Nanobody substitutions against a Hydra TRAF6-like protein

The site on TNF receptor-associated factor 6-A-like from Hydra vulgaris poses a problem of mixed chemistry. Its loops and helices set hydrophobic side chains beside charged ones, so a binder must cover greasy surface without stranding a charge away from water. Nothing here is measured: the structures are predictions, and each effect is judged from the modelled interface.

Target: MESLDAEKFGGFDVHFLQELSDDHECPICKLALRKPILTKCGHRLCLSCSEEMRKRKNGVLVCPLDNTNLKPEQTFRDKAIERAVLQLKVKCNNFLKSCQWTGELKRIDV

Starting nanobody: EVQLVESGGGLVQAGGSLRLSCVASGITSSLPLMAWYRQPPGNERDWVATIYDDFTIYADSVKGRFTVSRDNAKNTLYLQMNSLEPEDTATYYCWDTTRKIWGQGTLVTVSS

Here is the predicted structure of the unmutated complex.
Amino acid sequence: MESLDAEKFGGFDVHFLQELSDDHECPICKLALRKPILTKCGHRLCLSCSEEMRKRKNGVLVCPLDNTNLKPEQTFRDKAIERAVLQLKVKCNNFLKSCQWTGELKRIDV
Amino acid sequence: EVQLVESGGGLVQAGGSLRLSCVASGITSSLPLMAWYRQPPGNERDWVATIYDDFTIYADSVKGRFTVSRDNAKNTLYLQMNSLEPEDTATYYCWDTTRKIWGQGTLVTVSS
């Protein structure tokens, strides 16, 4: 039993202890980059956001910031930014109030 | 030249609904990547929602209450706002991400 998980669309919607740098924010979903890709024109998107954009343009990604047409081989996973984002300090959401935990994003849910 | 004009703002009671419009003028092609932002009085502009072609993404604070849609024949983007709360009081802007154009804004005031 396997299914596609549509719930993983977009970036991390969490509260950061510091201002989120533009380098760590996806211009599509406006959330912290999840599985970031880097384009040849120097911009970053969440992988899931880039895949949705490609579906609408026959596999071509049109950069949202400068309109550069990008073939799949002109983008790659940005592991350095992925690690940087996962090391940012966050506090637990206050969905049910009163949580005081803070820590790195990669440790959320621990 | 492309201009974005928002409308539909006004005063509404908490729990009520409004629909905002953003009409693009001076454009001959689609508006593939658009967003709604809002600026509460005395605060920074916050992201509300993004639409690319026909898929949408929302800020957690508005999920389930706000819906973005559009009418390509009219070059118009919509924001349907339901279950409004006083914290939704803000000037709402549409944003063309690719052309980097803001609209002039429309004020929404939600009273208790």

Residues are numbered sequentially along each chain, not by an antibody scheme. All substitutions are in the nanobody, and each mutant is built on and compared with the current lead. At first that is the starting sequence, which has no reliable pose on the target.

Mutant 1. K100D, in CDR3, is expected to reduce affinity. It reverses a charge, but neither version docks convincingly, so no contact explains the difference.

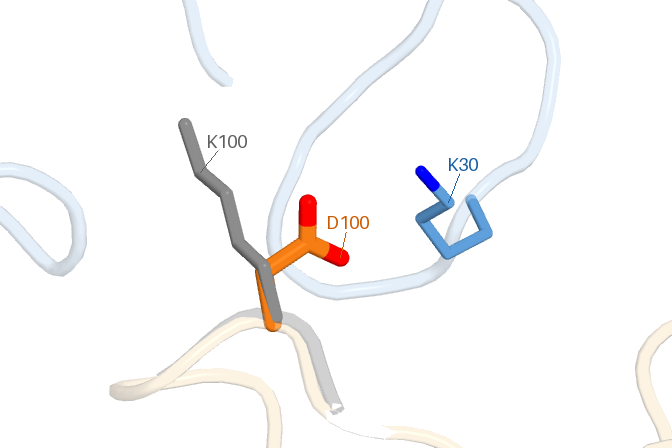
K100D near target K30, with the old binder laid onto the new pose; close-ups show old side chains gray, new ones orange and target residues blue. Here and below, any dashes link polar atoms that lie close in one sampled model; the text follows the consensus of the predictions, so the two can differ.

Mutant 2. Lower affinity is predicted for Y52H/F55L. Both substitutions shrink aromatic side chains in CDR2. The binding mode stays uncertain, leaving no contacts to interpret, and the starting sequence remains the current lead.

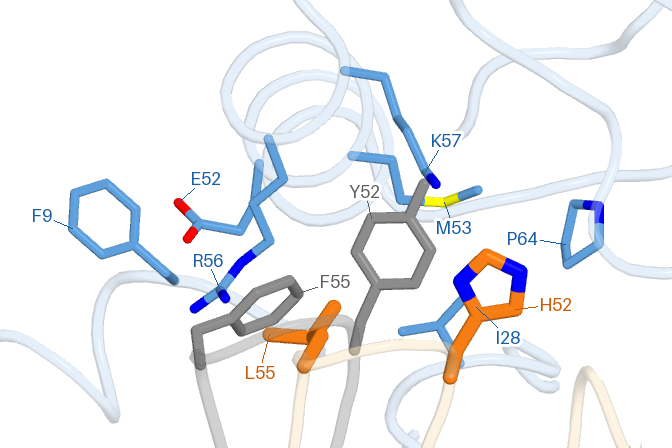
Y52H/F55L with target F9, I28, M53 and R56.

Mutant 3. D53E/F55L, also in CDR2, is expected to enhance affinity greatly. A well-defined pose appears. Binder E53 lies against target R56 and K57, forming a salt bridge with the lysine, while binder L55 rests on target F9 and R56. Glutamate's extra methylene may supply the reach that aspartate lacks, though neither substitution is tested alone. This becomes the current lead.

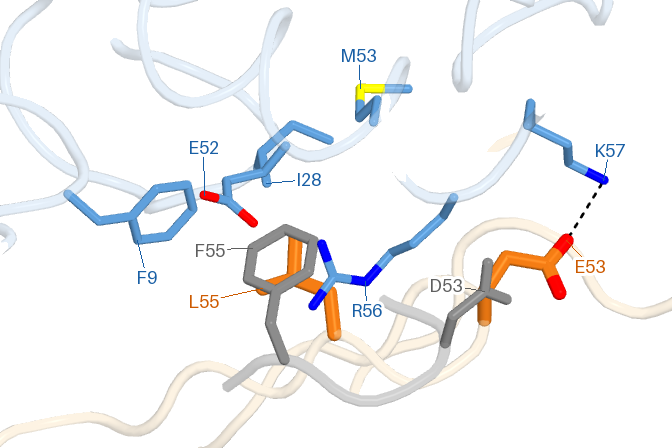
D53E/F55L with target F9, R56 and K57.

Mutant 4. T97D, in CDR3, leaves predicted affinity about the same. The residue trades packing on target L65 for a salt bridge with target K30, and the pose shifts. Binder Y52 gains contact with target I28 and P64, but binder L33 leaves target I28 and binder Y37 loses its hydrogen bond to target K30. Gains and losses seem to cancel, and T97 stays.

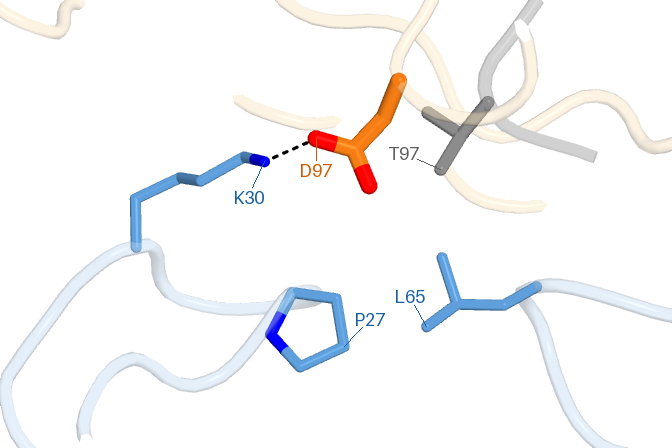
T97D with target P27, K30 and L65.

Mutant 5. E53Q, in CDR2, is expected to reduce affinity sharply. Glutamine is nearly glutamate's size but cannot form the salt bridge to target K57, and the model no longer places the nanobody reliably. This single substitution suggests that the negative charge itself matters.

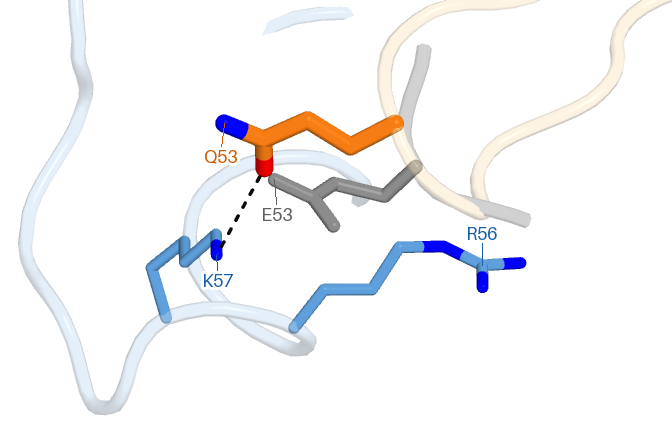
E53Q with target R56 and K57.

Mutant 6. A large loss of affinity is predicted for L33Y/Y52L. In the current lead, L33 of CDR1 sits on target I28 and P64, and Y52 of CDR2 on target M53. The mutant has no settled pose. Crowding at binder position 33, a lost ring at 52, or both could be responsible.

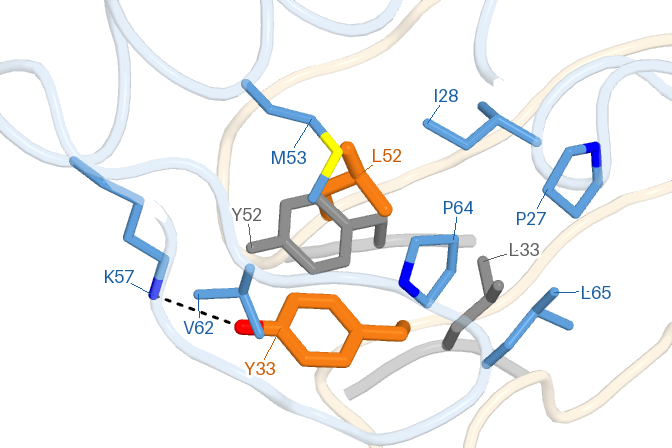
L33Y/Y52L with target I28, M53 and P64.

Mutant 7. L33T/T50A is expected to reduce affinity greatly. Threonine offers target I28 and P64 less hydrophobic surface than leucine does, while alanine removes the hydroxyl of CDR2's T50, which only grazes target I28 and K30. Docking becomes unreliable, and the two effects cannot be separated.

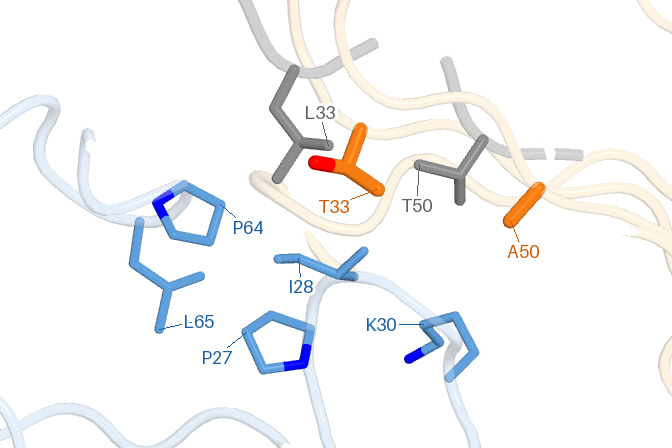
L33T/T50A with target I28, K30 and P64.

Mutant 8. With L33I/E53R, predicted affinity falls steeply. No dependable pose remains. Arginine would put a positive charge beside target R56 and K57, where repulsion would fit the result for E53Q. Isoleucine also reshapes the side chain facing target I28 and P64, and may contribute.

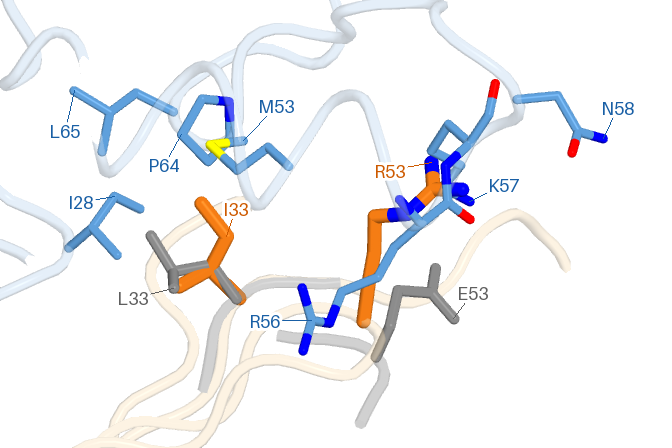
L33I/E53R laid onto the current lead's pose, with target I28, R56, K57 and P64.

Mutant 9. L33I/I57F is expected to reduce affinity markedly. Binder I57, in CDR2, nestles against target F9, I28 and C29, and the mutant loses this defined arrangement. A phenyl ring may be too large there, but L33I is again a possible cause.

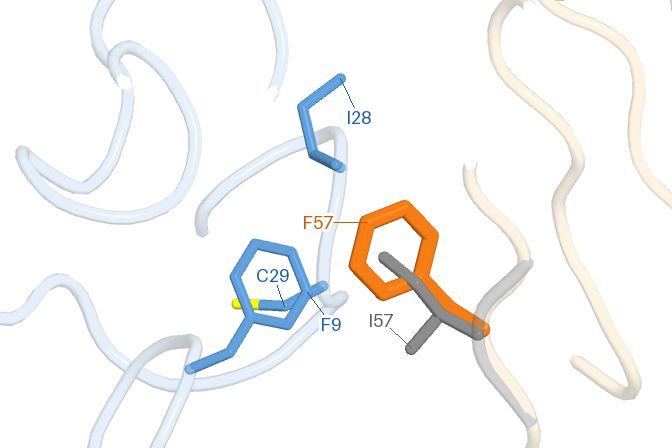
I57F laid onto the current lead's pose, with target F9, I28 and C29.

Mutant 10. The prediction for L55Q is reduced affinity. Leucine covers target F9 and R56, whereas glutamine, in a different pose, touches target F76 and hydrogen-bonds to the backbone of target R77. A polar amide probably suits the original patch less well, so L55 stays.

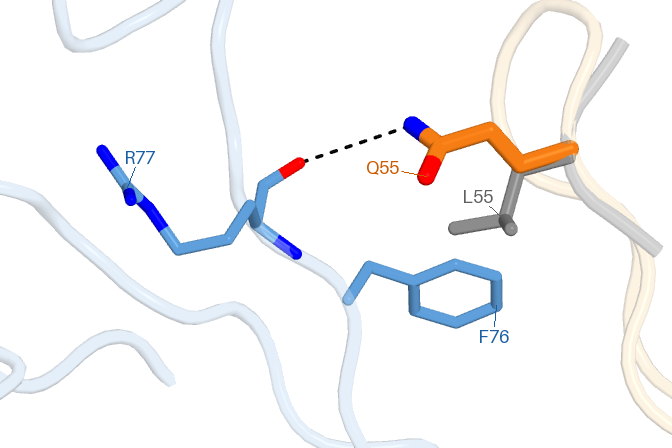
L55Q with target F76 and R77, the old binder laid onto the new pose.

Mutant 11. L33F is expected to reduce affinity severely. The packing on target I28 and P64 gives way to an uncertain pose. Since this substitution stands alone and keeps the residue hydrophobic, size or shape appears to matter at this position.

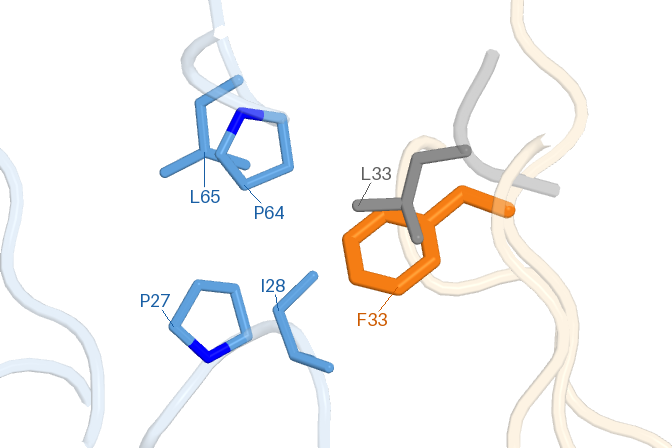
L33F with target P27, I28, P64 and L65.

Mutant 12. I57V is expected to enhance affinity. Valine, one carbon smaller, keeps target F9 and C29 but gives up target I28. Elsewhere, binder Y52 reaches target K57, binder T98 meets target N67, and binder K100 hydrogen-bonds to the backbone of target L65. The smaller residue may let neighbouring loops settle closer. This mutant becomes the current lead.

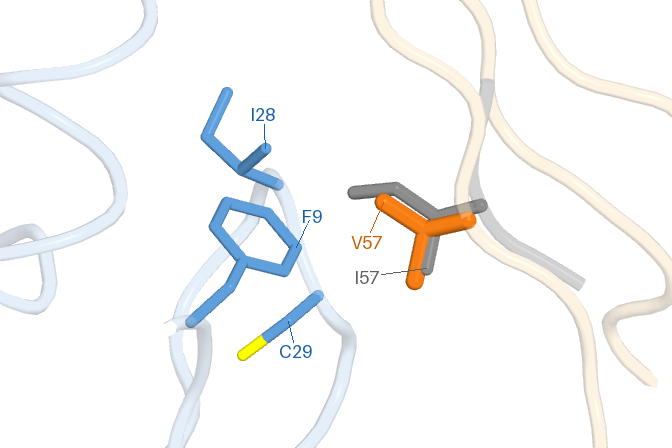
I57V with target F9, I28 and C29.

Mutant 13. A steep drop in affinity is predicted for Y52K. The tyrosine spans target M53, R56 and K57, and with lysine no credible pose is found. The likely costs are the loss of a broad ring and a new positive charge beside two basic residues.

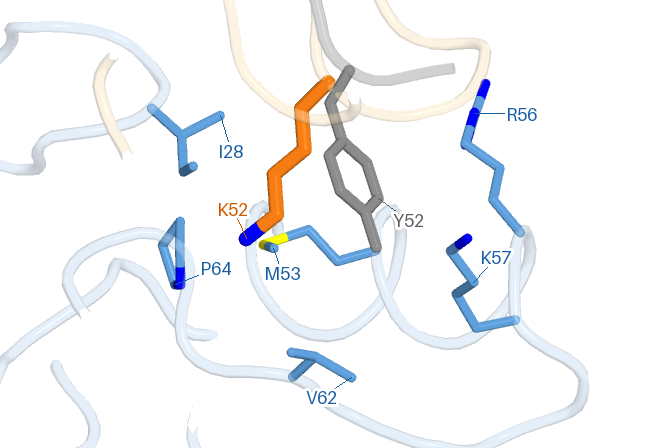
Y52K laid onto the current lead's pose, with target M53, R56 and K57.

Mutant 14. Y52S/D54R is expected to reduce affinity greatly. Serine removes the same ring, and arginine replaces the CDR2 aspartate that forms a salt bridge with target R56. Either change could account for the loss of a clear binding mode.

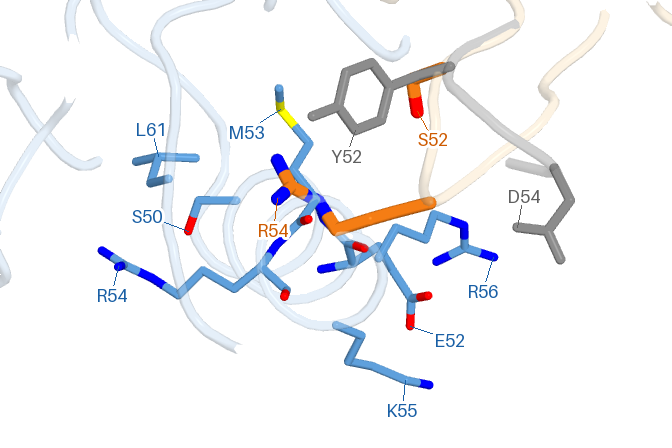
Y52S/D54R laid onto the current lead's pose, with target M53, K55 and R56.

Mutant 15. L33F, now on the lead carrying V57, again lowers predicted affinity sharply. Leucine still contacts target I28 and P64, and phenylalanine again leaves the pose unresolved. Trimming binder position 57 apparently does not make the ring acceptable.

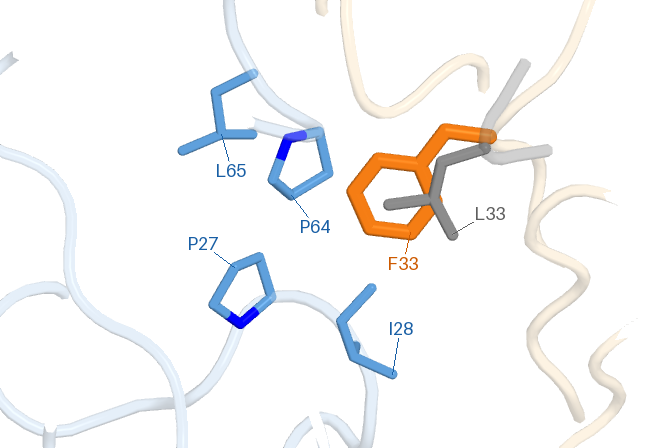
L33F in the V57 background, with target P27, I28, P64 and L65.

Mutant 16. P32R/T98I is expected to enhance affinity. In CDR1, proline makes no persistent contact, but arginine hydrogen-bonds to the backbone of target P64 and to target N67, which it also lies against. In CDR3, threonine's hydrogen bond to that backbone and its packing on target D66 and N67 give way to isoleucine resting on target L65. The pose shifts, bringing framework W47 onto target C29 and moving binder Y52 from target R56 and K57 toward target I28. The pair may divide the polar and hydrophobic work, and it is carried forward as the current lead.

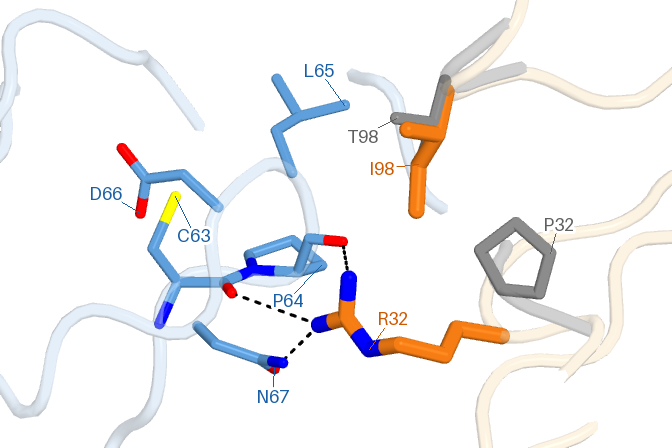
P32R/T98I with target P64, L65 and N67, the old binder laid onto the new pose.

Mutant 17. D54N/L55I is expected to reduce affinity substantially. Binder position 54 keeps its backbone hydrogen bond to target R56, and binder I55 keeps the packing on target R56 while adding target M53. These contacts do not explain the loss, though removing a negative charge near basic residues may play a part.

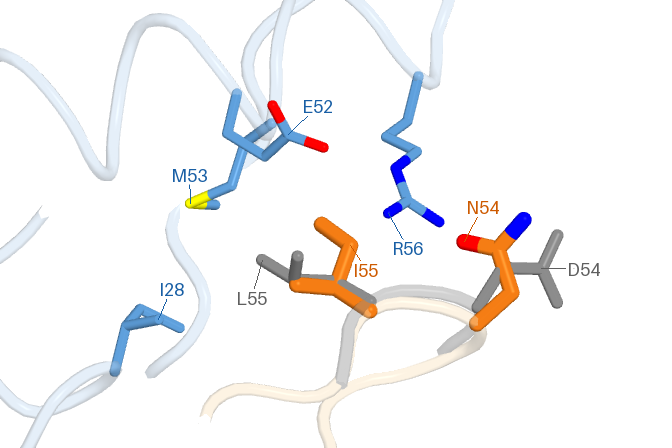
D54N/L55I with target I28, M53 and R56.

Mutant 18. S29D/I98V leaves expected affinity essentially unchanged. Neither serine nor aspartate at this CDR1 position holds a contact, and valine touches target L65 as isoleucine does. The current lead stands.

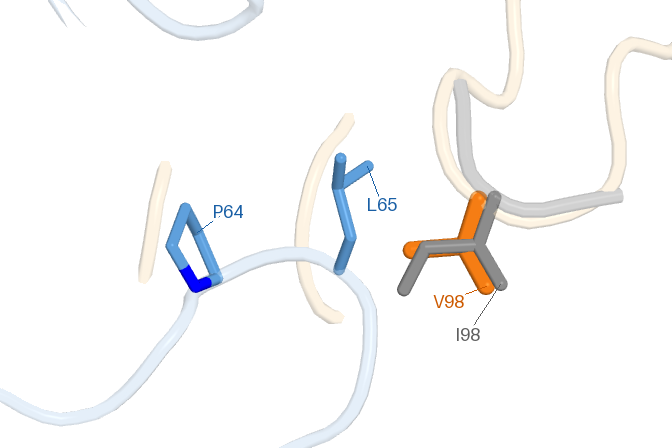
I98V with target P64 and L65.

The best design overall is mutant 16, which carries P32R/D53E/F55L/I57V/T98I. Its interface is modelled with confidence, and its predicted affinity is far above the start's.

Final nanobody: EVQLVESGGGLVQAGGSLRLSCVASGITSSLRLMAWYRQPPGNERDWVATIYEDLTVYADSVKGRFTVSRDNAKNTLYLQMNSLEPEDTATYYCWDTIRKIWGQGTLVTVSS

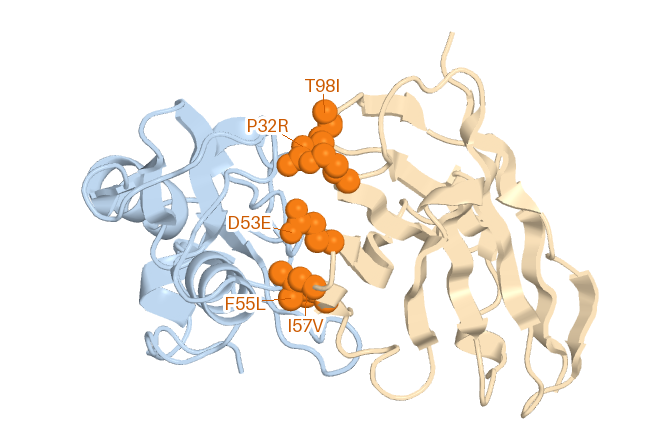
The final complex, with the target pale blue, the nanobody pale orange and side chains that differ from the start as orange spheres.

Against this target, the predictions favor acidic CDR2 residues facing the basic pair R56 and K57: binder E53 for the salt bridge and, less certainly, binder D54. They favor hydrophobic side chains of particular sizes, with binder L33 on target P64, binder L55 along target R56, and binder V57 on target F9 and C29. Binder Y52 supplies a ring across target I28, M53 and P64. Binder R32, donating hydrogen bonds to target P64 and N67, is favored together with isoleucine or valine at binder position 98 over target L65. Framework Y37 and W47 cover target K30, and binder T50 hydrogen-bonds to the backbone of target I28.

The predictions disfavor neutralizing binder E53, adding positive charge at binder positions 52 to 54, putting an aromatic ring at 33, and placing glutamine at 55. A new salt bridge or an extra contact does not by itself raise predicted affinity, especially when the pose shifts to make it.